Side-chain replacements in a minibinder against a methyltransferase C-terminal domain

The binder covers a largely nonpolar surface on a methyltransferase C-terminal domain-containing protein from Alphaproteobacteria, made up of a helix with exposed aromatic side chains and the loops and strands beside it. The binder is an 84-residue protein with five helices. All structures and outcomes here reflect how a prediction model sees the interface, and none comes from an experiment.

Target sequence: PRQKVAGYGAAAKGNTFLNYCGVGSELVYAVADRSPHKQNTLLPGSRIPVISPEAMLASKPDYLLILPWNLKDEIVADMAELRSWGGQFVTAIPKLQIF

Starting binder sequence: GVSEETQEERENRFLNAYYRAEDEGASPKDAFDAGLEELGMSLEAFLVWMAADEEDDEVDEELVEEVQGHFDFDDFYDAIRELV

Here is the predicted structure of the unmutated complex.
Amino acid sequence: PRQKVAGYGAAAKGNTFLNYCGVGSELVYAVADRSPHKQNTLLPGSRIPVISPEAMLASKPDYLLILPWNLKDEIVADMAELRSWGGQFVTAIPKLQIF
Amino acid sequence: GVSEETQEERENRFLNAYYRAEDEGASPKDAFDAGLEELGMSLEAFLVWMAADEEDDEVDEELVEEVQGHFDFDDFYDAIRELV
């Protein structure tokens, strides 16, 4: 069965990295960001939708990829509801960790 | 006098180089490399900078060394694909 992978963080720098890696909407269905002006847009190139954290949680991802990996503790706290349906957080830098 | 570059100015230099290359037909990889070249920044330094708090304008070299020791760029796409 296919798992649902979402991302957190719609910063322009992070998006250039996703484009560099070839990661698009087929792999990451949406990215959460708290900035209202970014919400309901598409990331350039990858065309991954940007949605609110609340809408992201409502979609119940199986994995939440934290793009600003150095800020993981804050994001885990903000998105803790993820764990209520067995979702897991992912950081891929410096190495892949699922937690 | 000469002003120290702000975090916003540095980000804009990267993005301007990236999108200029893209507009000229560069692949995402070549556009990204153009952005790195504009800043004189390694990929590993970029990965640390990408994650930094907006107020933090210096790349922590100890973190860069940690990324260099662990990060395998070719694994990022595959890792995400395998989650799906």

Each mutant is made from and compared with the reference, the best design so far, which is initially the starting binder. All replacements are in the binder.

P28→Y + A51→G + L63→Q + G69→R is predicted to boost binding and becomes the reference. In helix 3, A51 rested against target P68, W69 and N70; glycine instead forms a backbone hydrogen bond with N70, perhaps because it can approach more closely. In helix 4, Q63 meets target W69 and hydrogen-bonds to N70, which leucine only grazed. Y28 keeps the contact with target N19, and R69 has no stable partner.

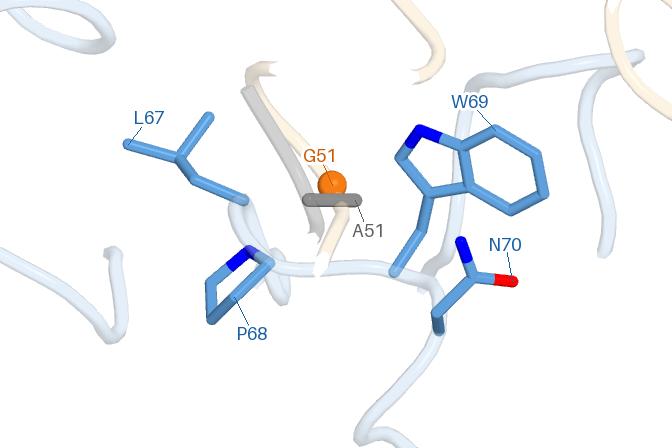
A51→G beside target P68, W69 and N70, with the old side chain gray, the new one orange and target residues blue. Only one of the repeated predictions is pictured each time, with dashes for its possible hydrogen bonds; the text goes by what most predictions agree on, which may be fewer bonds.

L15→D + F76→L is predicted to diminish binding sharply. F76 in helix 5 lies among target F17, L18, C21, V23 and A92, and the smaller leucine no longer reaches L18 or V23. In helix 1, D15 puts a charge beside target A12 and nearly loses that contact. Either loss of nonpolar packing could contribute.

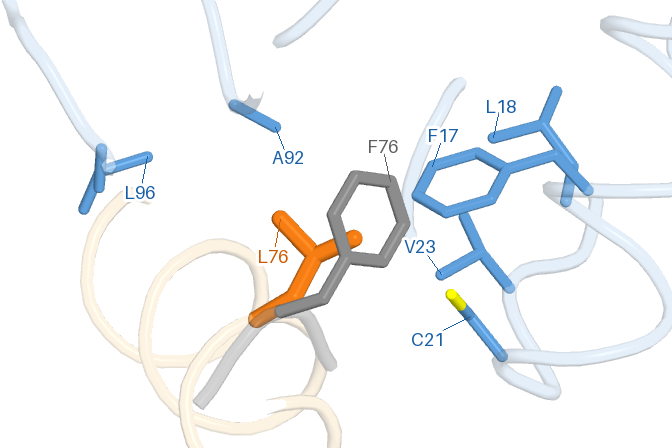
F76→L with target F17, L18, C21, V23 and A92.

With F14→Y + A52→G + F76→Q + V84→I, computed binding goes down steeply. The model cannot place this mutant reliably, so its contacts are unknown. A polar glutamine in the hydrophobic site of F76 is a plausible cause, though it is not tested alone.

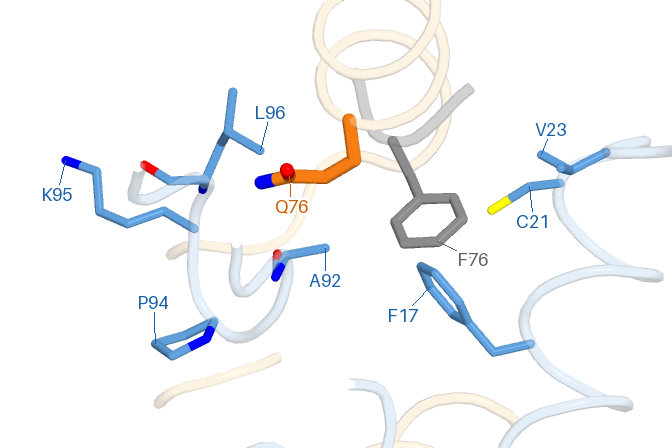
F76→Q with target F17, C21, V23 and A92.

F32→I + W49→Q is predicted to be very damaging. In helix 2, I32 keeps target T16 and Y20 but trades F17 for N19. Q49 still lies against target K13, without the backbone hydrogen bond. Binder L15 and Y18 also lose their contacts, suggesting that helix 1 shifts.

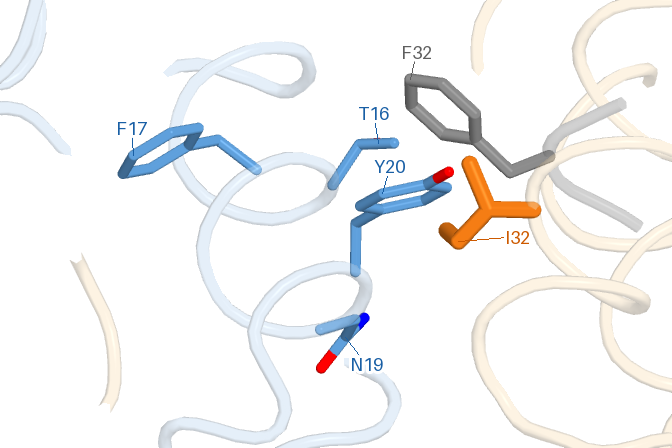
F32→I with target T16, F17, N19 and Y20.

For E11→H + Y18→L + F73→Y + L83→I, computed binding goes far down. H11 gains a hydrogen bond to target T16, but L18 loses the tyrosine's packing against T16 and its hydrogen bond to target N19. In helix 5, Y73 keeps the same partners, while I83 exchanges target V90 for V5. The missing Y18 may account for part of the drop.

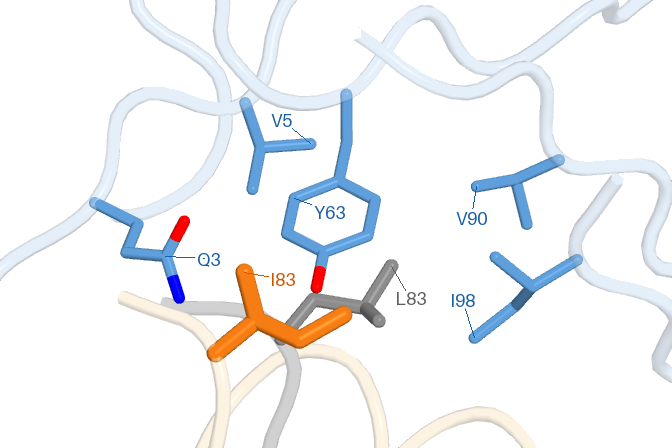
L83→I with target V5, Y63 and V90.

F46→L + L83→Y is predicted to diminish binding greatly. In the reference, F46 of helix 3 covers target K13 and F17, and L83 sits against the target's strand residues Y63 and V90. No dependable complex emerges for the mutant, so a gap at position 46 or crowding at 83 remains conjecture.

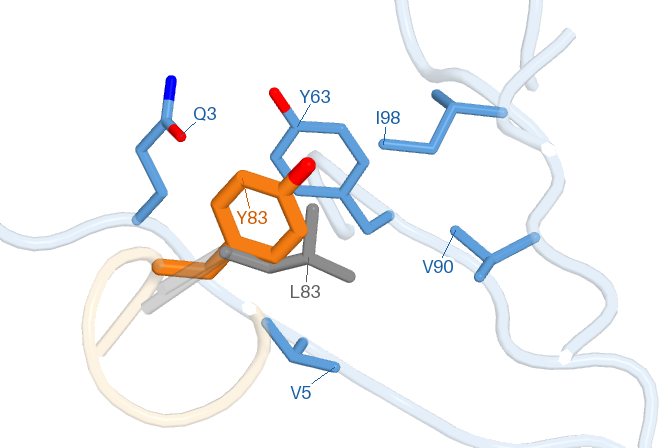
L83→Y with target V5, Y63, V90 and I98.

E22→L + K29→R + G35→A is predicted to be advantageous and is carried forward. R29 in helix 2 keeps the lysine's packing against target Y20 and adds a hydrogen bond to its backbone. Binder Y28 now reaches target G45, and binder F71 reaches target F17. L22 and A35 make no lasting target contact, so any contribution may come through the binder's own fold.

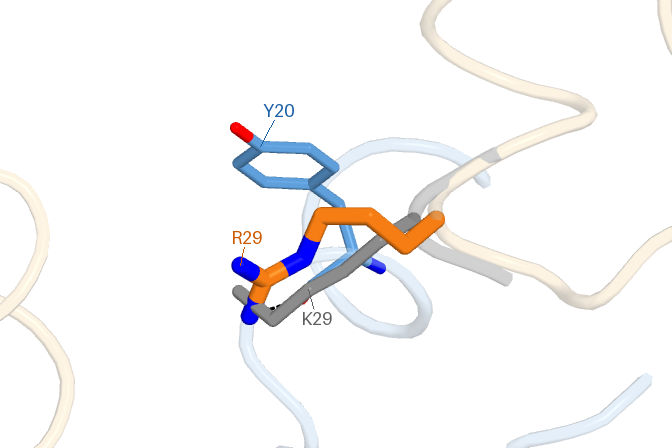
K29→R with target Y20.

F14→S + F76→M + V84→A is predicted to be severely damaging. M76 retains target F17 and C21 but gives up L18, V23 and A92, again suggesting that this site needs the phenyl ring. S14 swaps packing against target T16 for a hydrogen bond to Y20 as the contacts of helix 1 rearrange. The terminal A84 keeps only target L27.

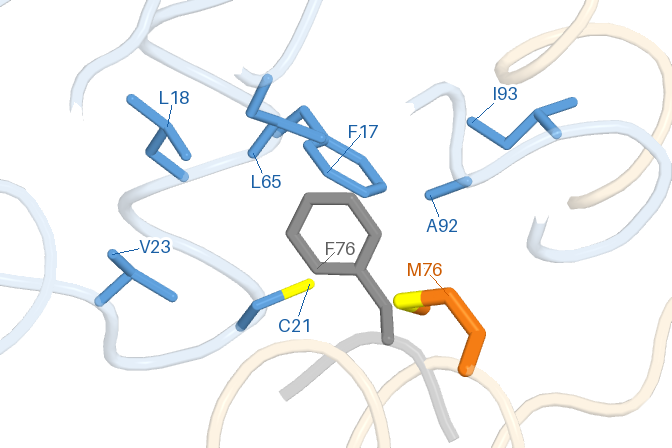
F76→M with target F17, L18, C21, V23 and A92.

With W49→E + V84→M, computed binding goes down. E49 forms a salt bridge with target K13 in place of the tryptophan's packing, and an exposed charge pair may not repay the lost ring. M84 loses target V5 but keeps R2, L27 and the backbone hydrogen bond with Q3.

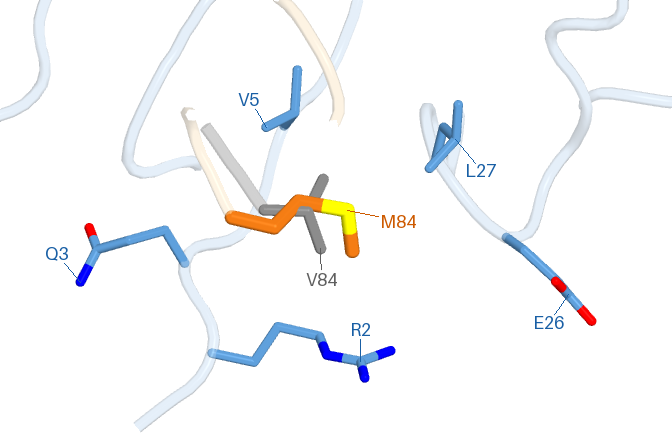
V84→M with target R2, Q3, V5 and L27.

R29→Y + W49→Y + E54→Q + V67→R is predicted to diminish binding markedly. V67 in helix 4 touched target W69 and P94, whereas the long, charged arginine keeps only P94. Nearby, binder Q63 loses its hydrogen bond to target N70, so this helix may be unsettled. Y29 and Y49 still engage target Y20 and K13, respectively, and position 54 remains marginal.

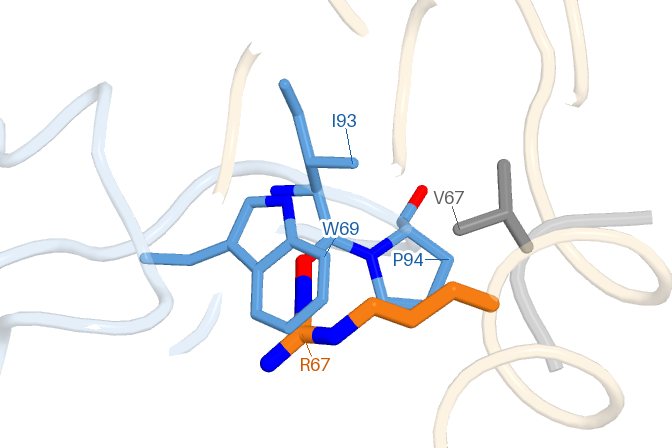
V67→R with target W69, I93 and P94.

R29→K + Y77→F is predicted to be damaging. K29 makes the same contacts with target Y20 as arginine, including the hydrogen bond. F77 in helix 5 keeps target L27 but moves from G22 to C21 and V23, while binder F76 and I80 both lose target V23. Removing the hydroxyl may let the ring disturb its neighbors.

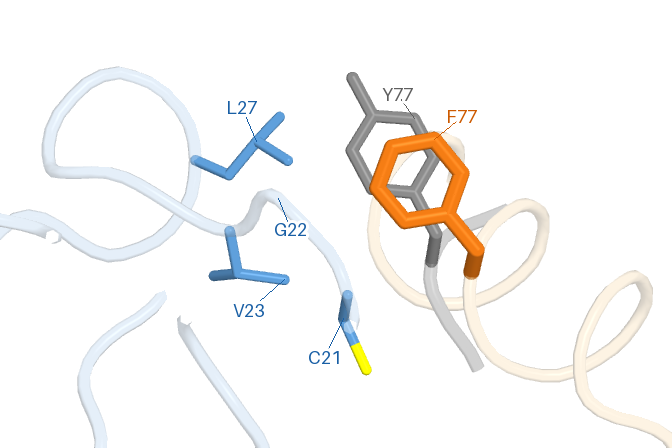
Y77→F with target C21, G22, V23 and L27.

For L47→I + L83→E, computed binding goes down sharply. I47 in helix 3 preserves the contacts with target F17, I93 and W69. E83 loses the packing against target Y63 and V90, instead touching L96 and making a backbone hydrogen bond with Y63. A charge on this nonpolar patch is the likelier cause.

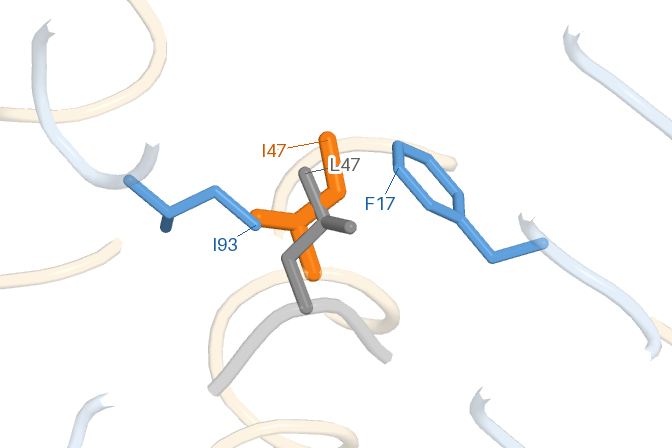
L47→I with target F17 and I93.

E4→G + E9→Q + A52→S + V84→A is predicted to be tolerated, with binding about level, and the reference stays. Positions 4 and 9 have no persistent target partner, and S52 only skims the surface. A84 loosens the contacts with target R2, Q3, V5 and L27 at no apparent cost, which points to F14→S or F76→M in the earlier mutant containing A84.

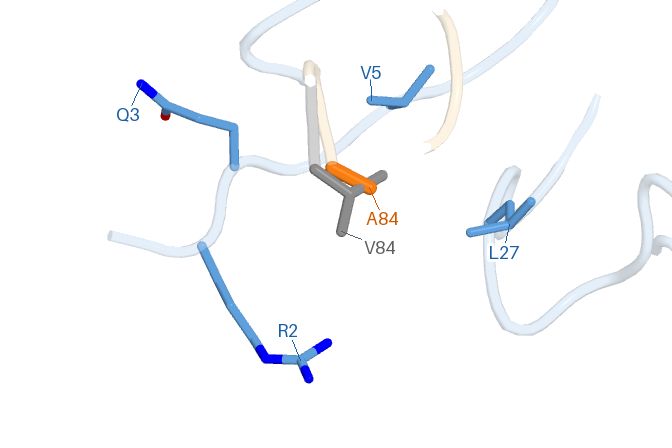
V84→A with target R2, Q3, V5 and L27.

With A52→G + F73→V, computed binding goes up, and this mutant becomes the reference. V73 in helix 5 keeps target Y20 and exchanges C21 for F17, while binder Y77 gains target V23. G52, in the loop after helix 3, lightly brushes target P68, N70 and L71. A compact side chain at 73 or a more flexible loop may improve the fit.

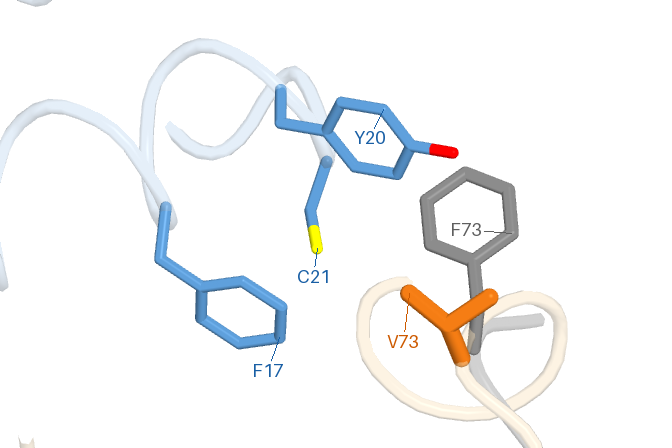
F73→V with target F17, Y20 and C21.

G52→S + F71→V is predicted to diminish binding. In the loop before helix 5, V71 still touches target I93 and P94 but loses F17 and the backbone hydrogen bond with P94. Valine appears too short to bridge the target's helix and loop. S52 makes only faint contact, though losing glycine may also matter.

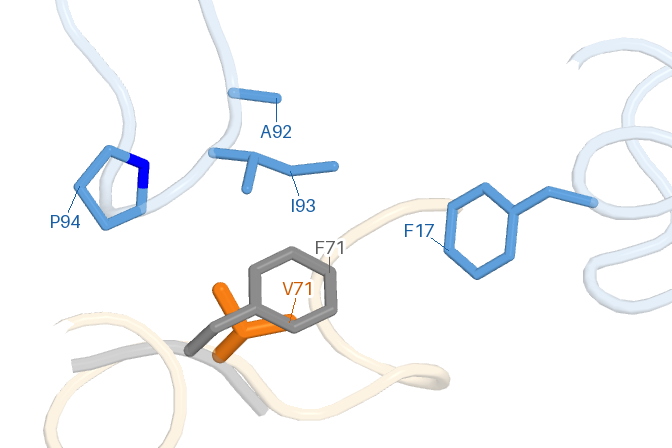
F71→V with target F17, I93 and P94.

L47→M + M50→Y + V73→I + Y77→F is predicted to be highly damaging. M47 keeps the leucine's partners, but the bulkier Y50 in helix 3 leaves target F17 for L67. Binder F71 loses its hydrogen bond with target P94, possibly because the tyrosine displaces the binder. I73 adds target C21, and F77 loses target V23.

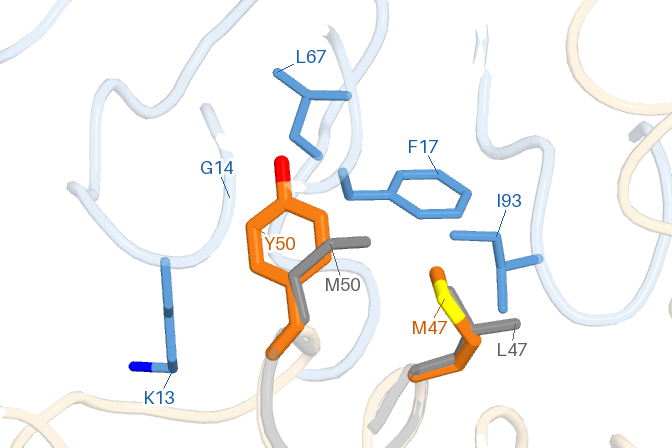
M50→Y and L47→M with target G14, F17, L67 and I93.

For G51→A + G52→A + H70→Y, computed binding goes down. A51 rests against target P68, W69 and N70 in place of the glycine's backbone hydrogen bonds with W69 and N70, and A52 has no regular contact. Y70 keeps target P94 and K95. As in the first mutant, the result fits a preference for close backbone approach at position 51.

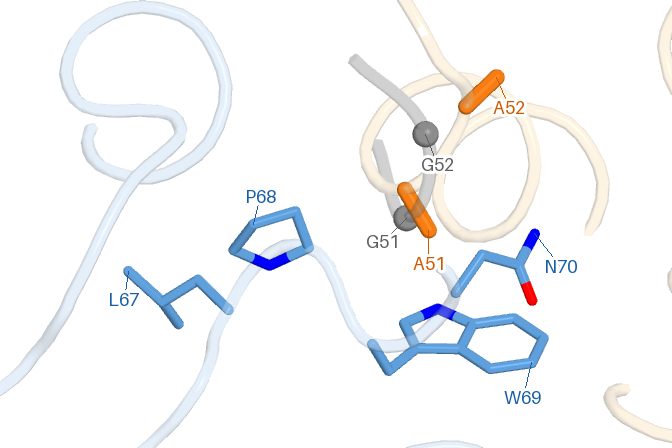
G51→A and G52→A with target P68, W69 and N70.

The best design overall carries E22→L + P28→Y + K29→R + G35→A + A51→G + A52→G + L63→Q + G69→R + F73→V. Its predicted binding is far better than that of the starting binder, and its interface is modelled with confidence.

Final binder sequence: GVSEETQEERENRFLNAYYRALDEGASYRDAFDAALEELGMSLEAFLVWMGGDEEDDEVDEEQVEEVQRHFDVDDFYDAIRELV

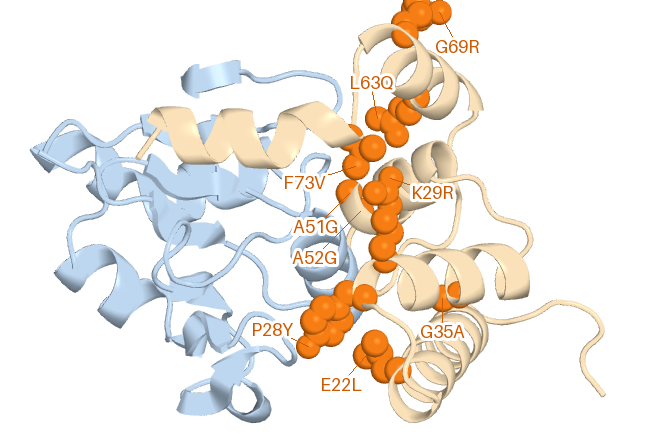
The final complex, with the target pale blue, the binder pale orange and side chains that differ from the start as orange spheres.

The predictions favor a binder that surrounds target F17 with nonpolar side chains: phenylalanine at 32, 46, 71 and 76, leucine at 47, methionine at 50 and a compact valine at 73. Along the target's W69 and N70 loop, they favor glycine at 51 and 52, a hydrogen-bonding glutamine at 63 and a small hydrophobic residue at 67. Binder Y18 and R29 engage target N19 and Y20, while binder Y77 and L83 extend the packing to target L27, Y63 and V90. Position 84 can accept alanine.

The predictions disfavor giving up the central phenylalanines, putting a charge at 67 or 83, adding bulk at 50 or 51, and removing the hydroxyl of Y77. Every mutant combines several replacements, so these preferences are inferences, with the most repeated support for keeping F76 and L83.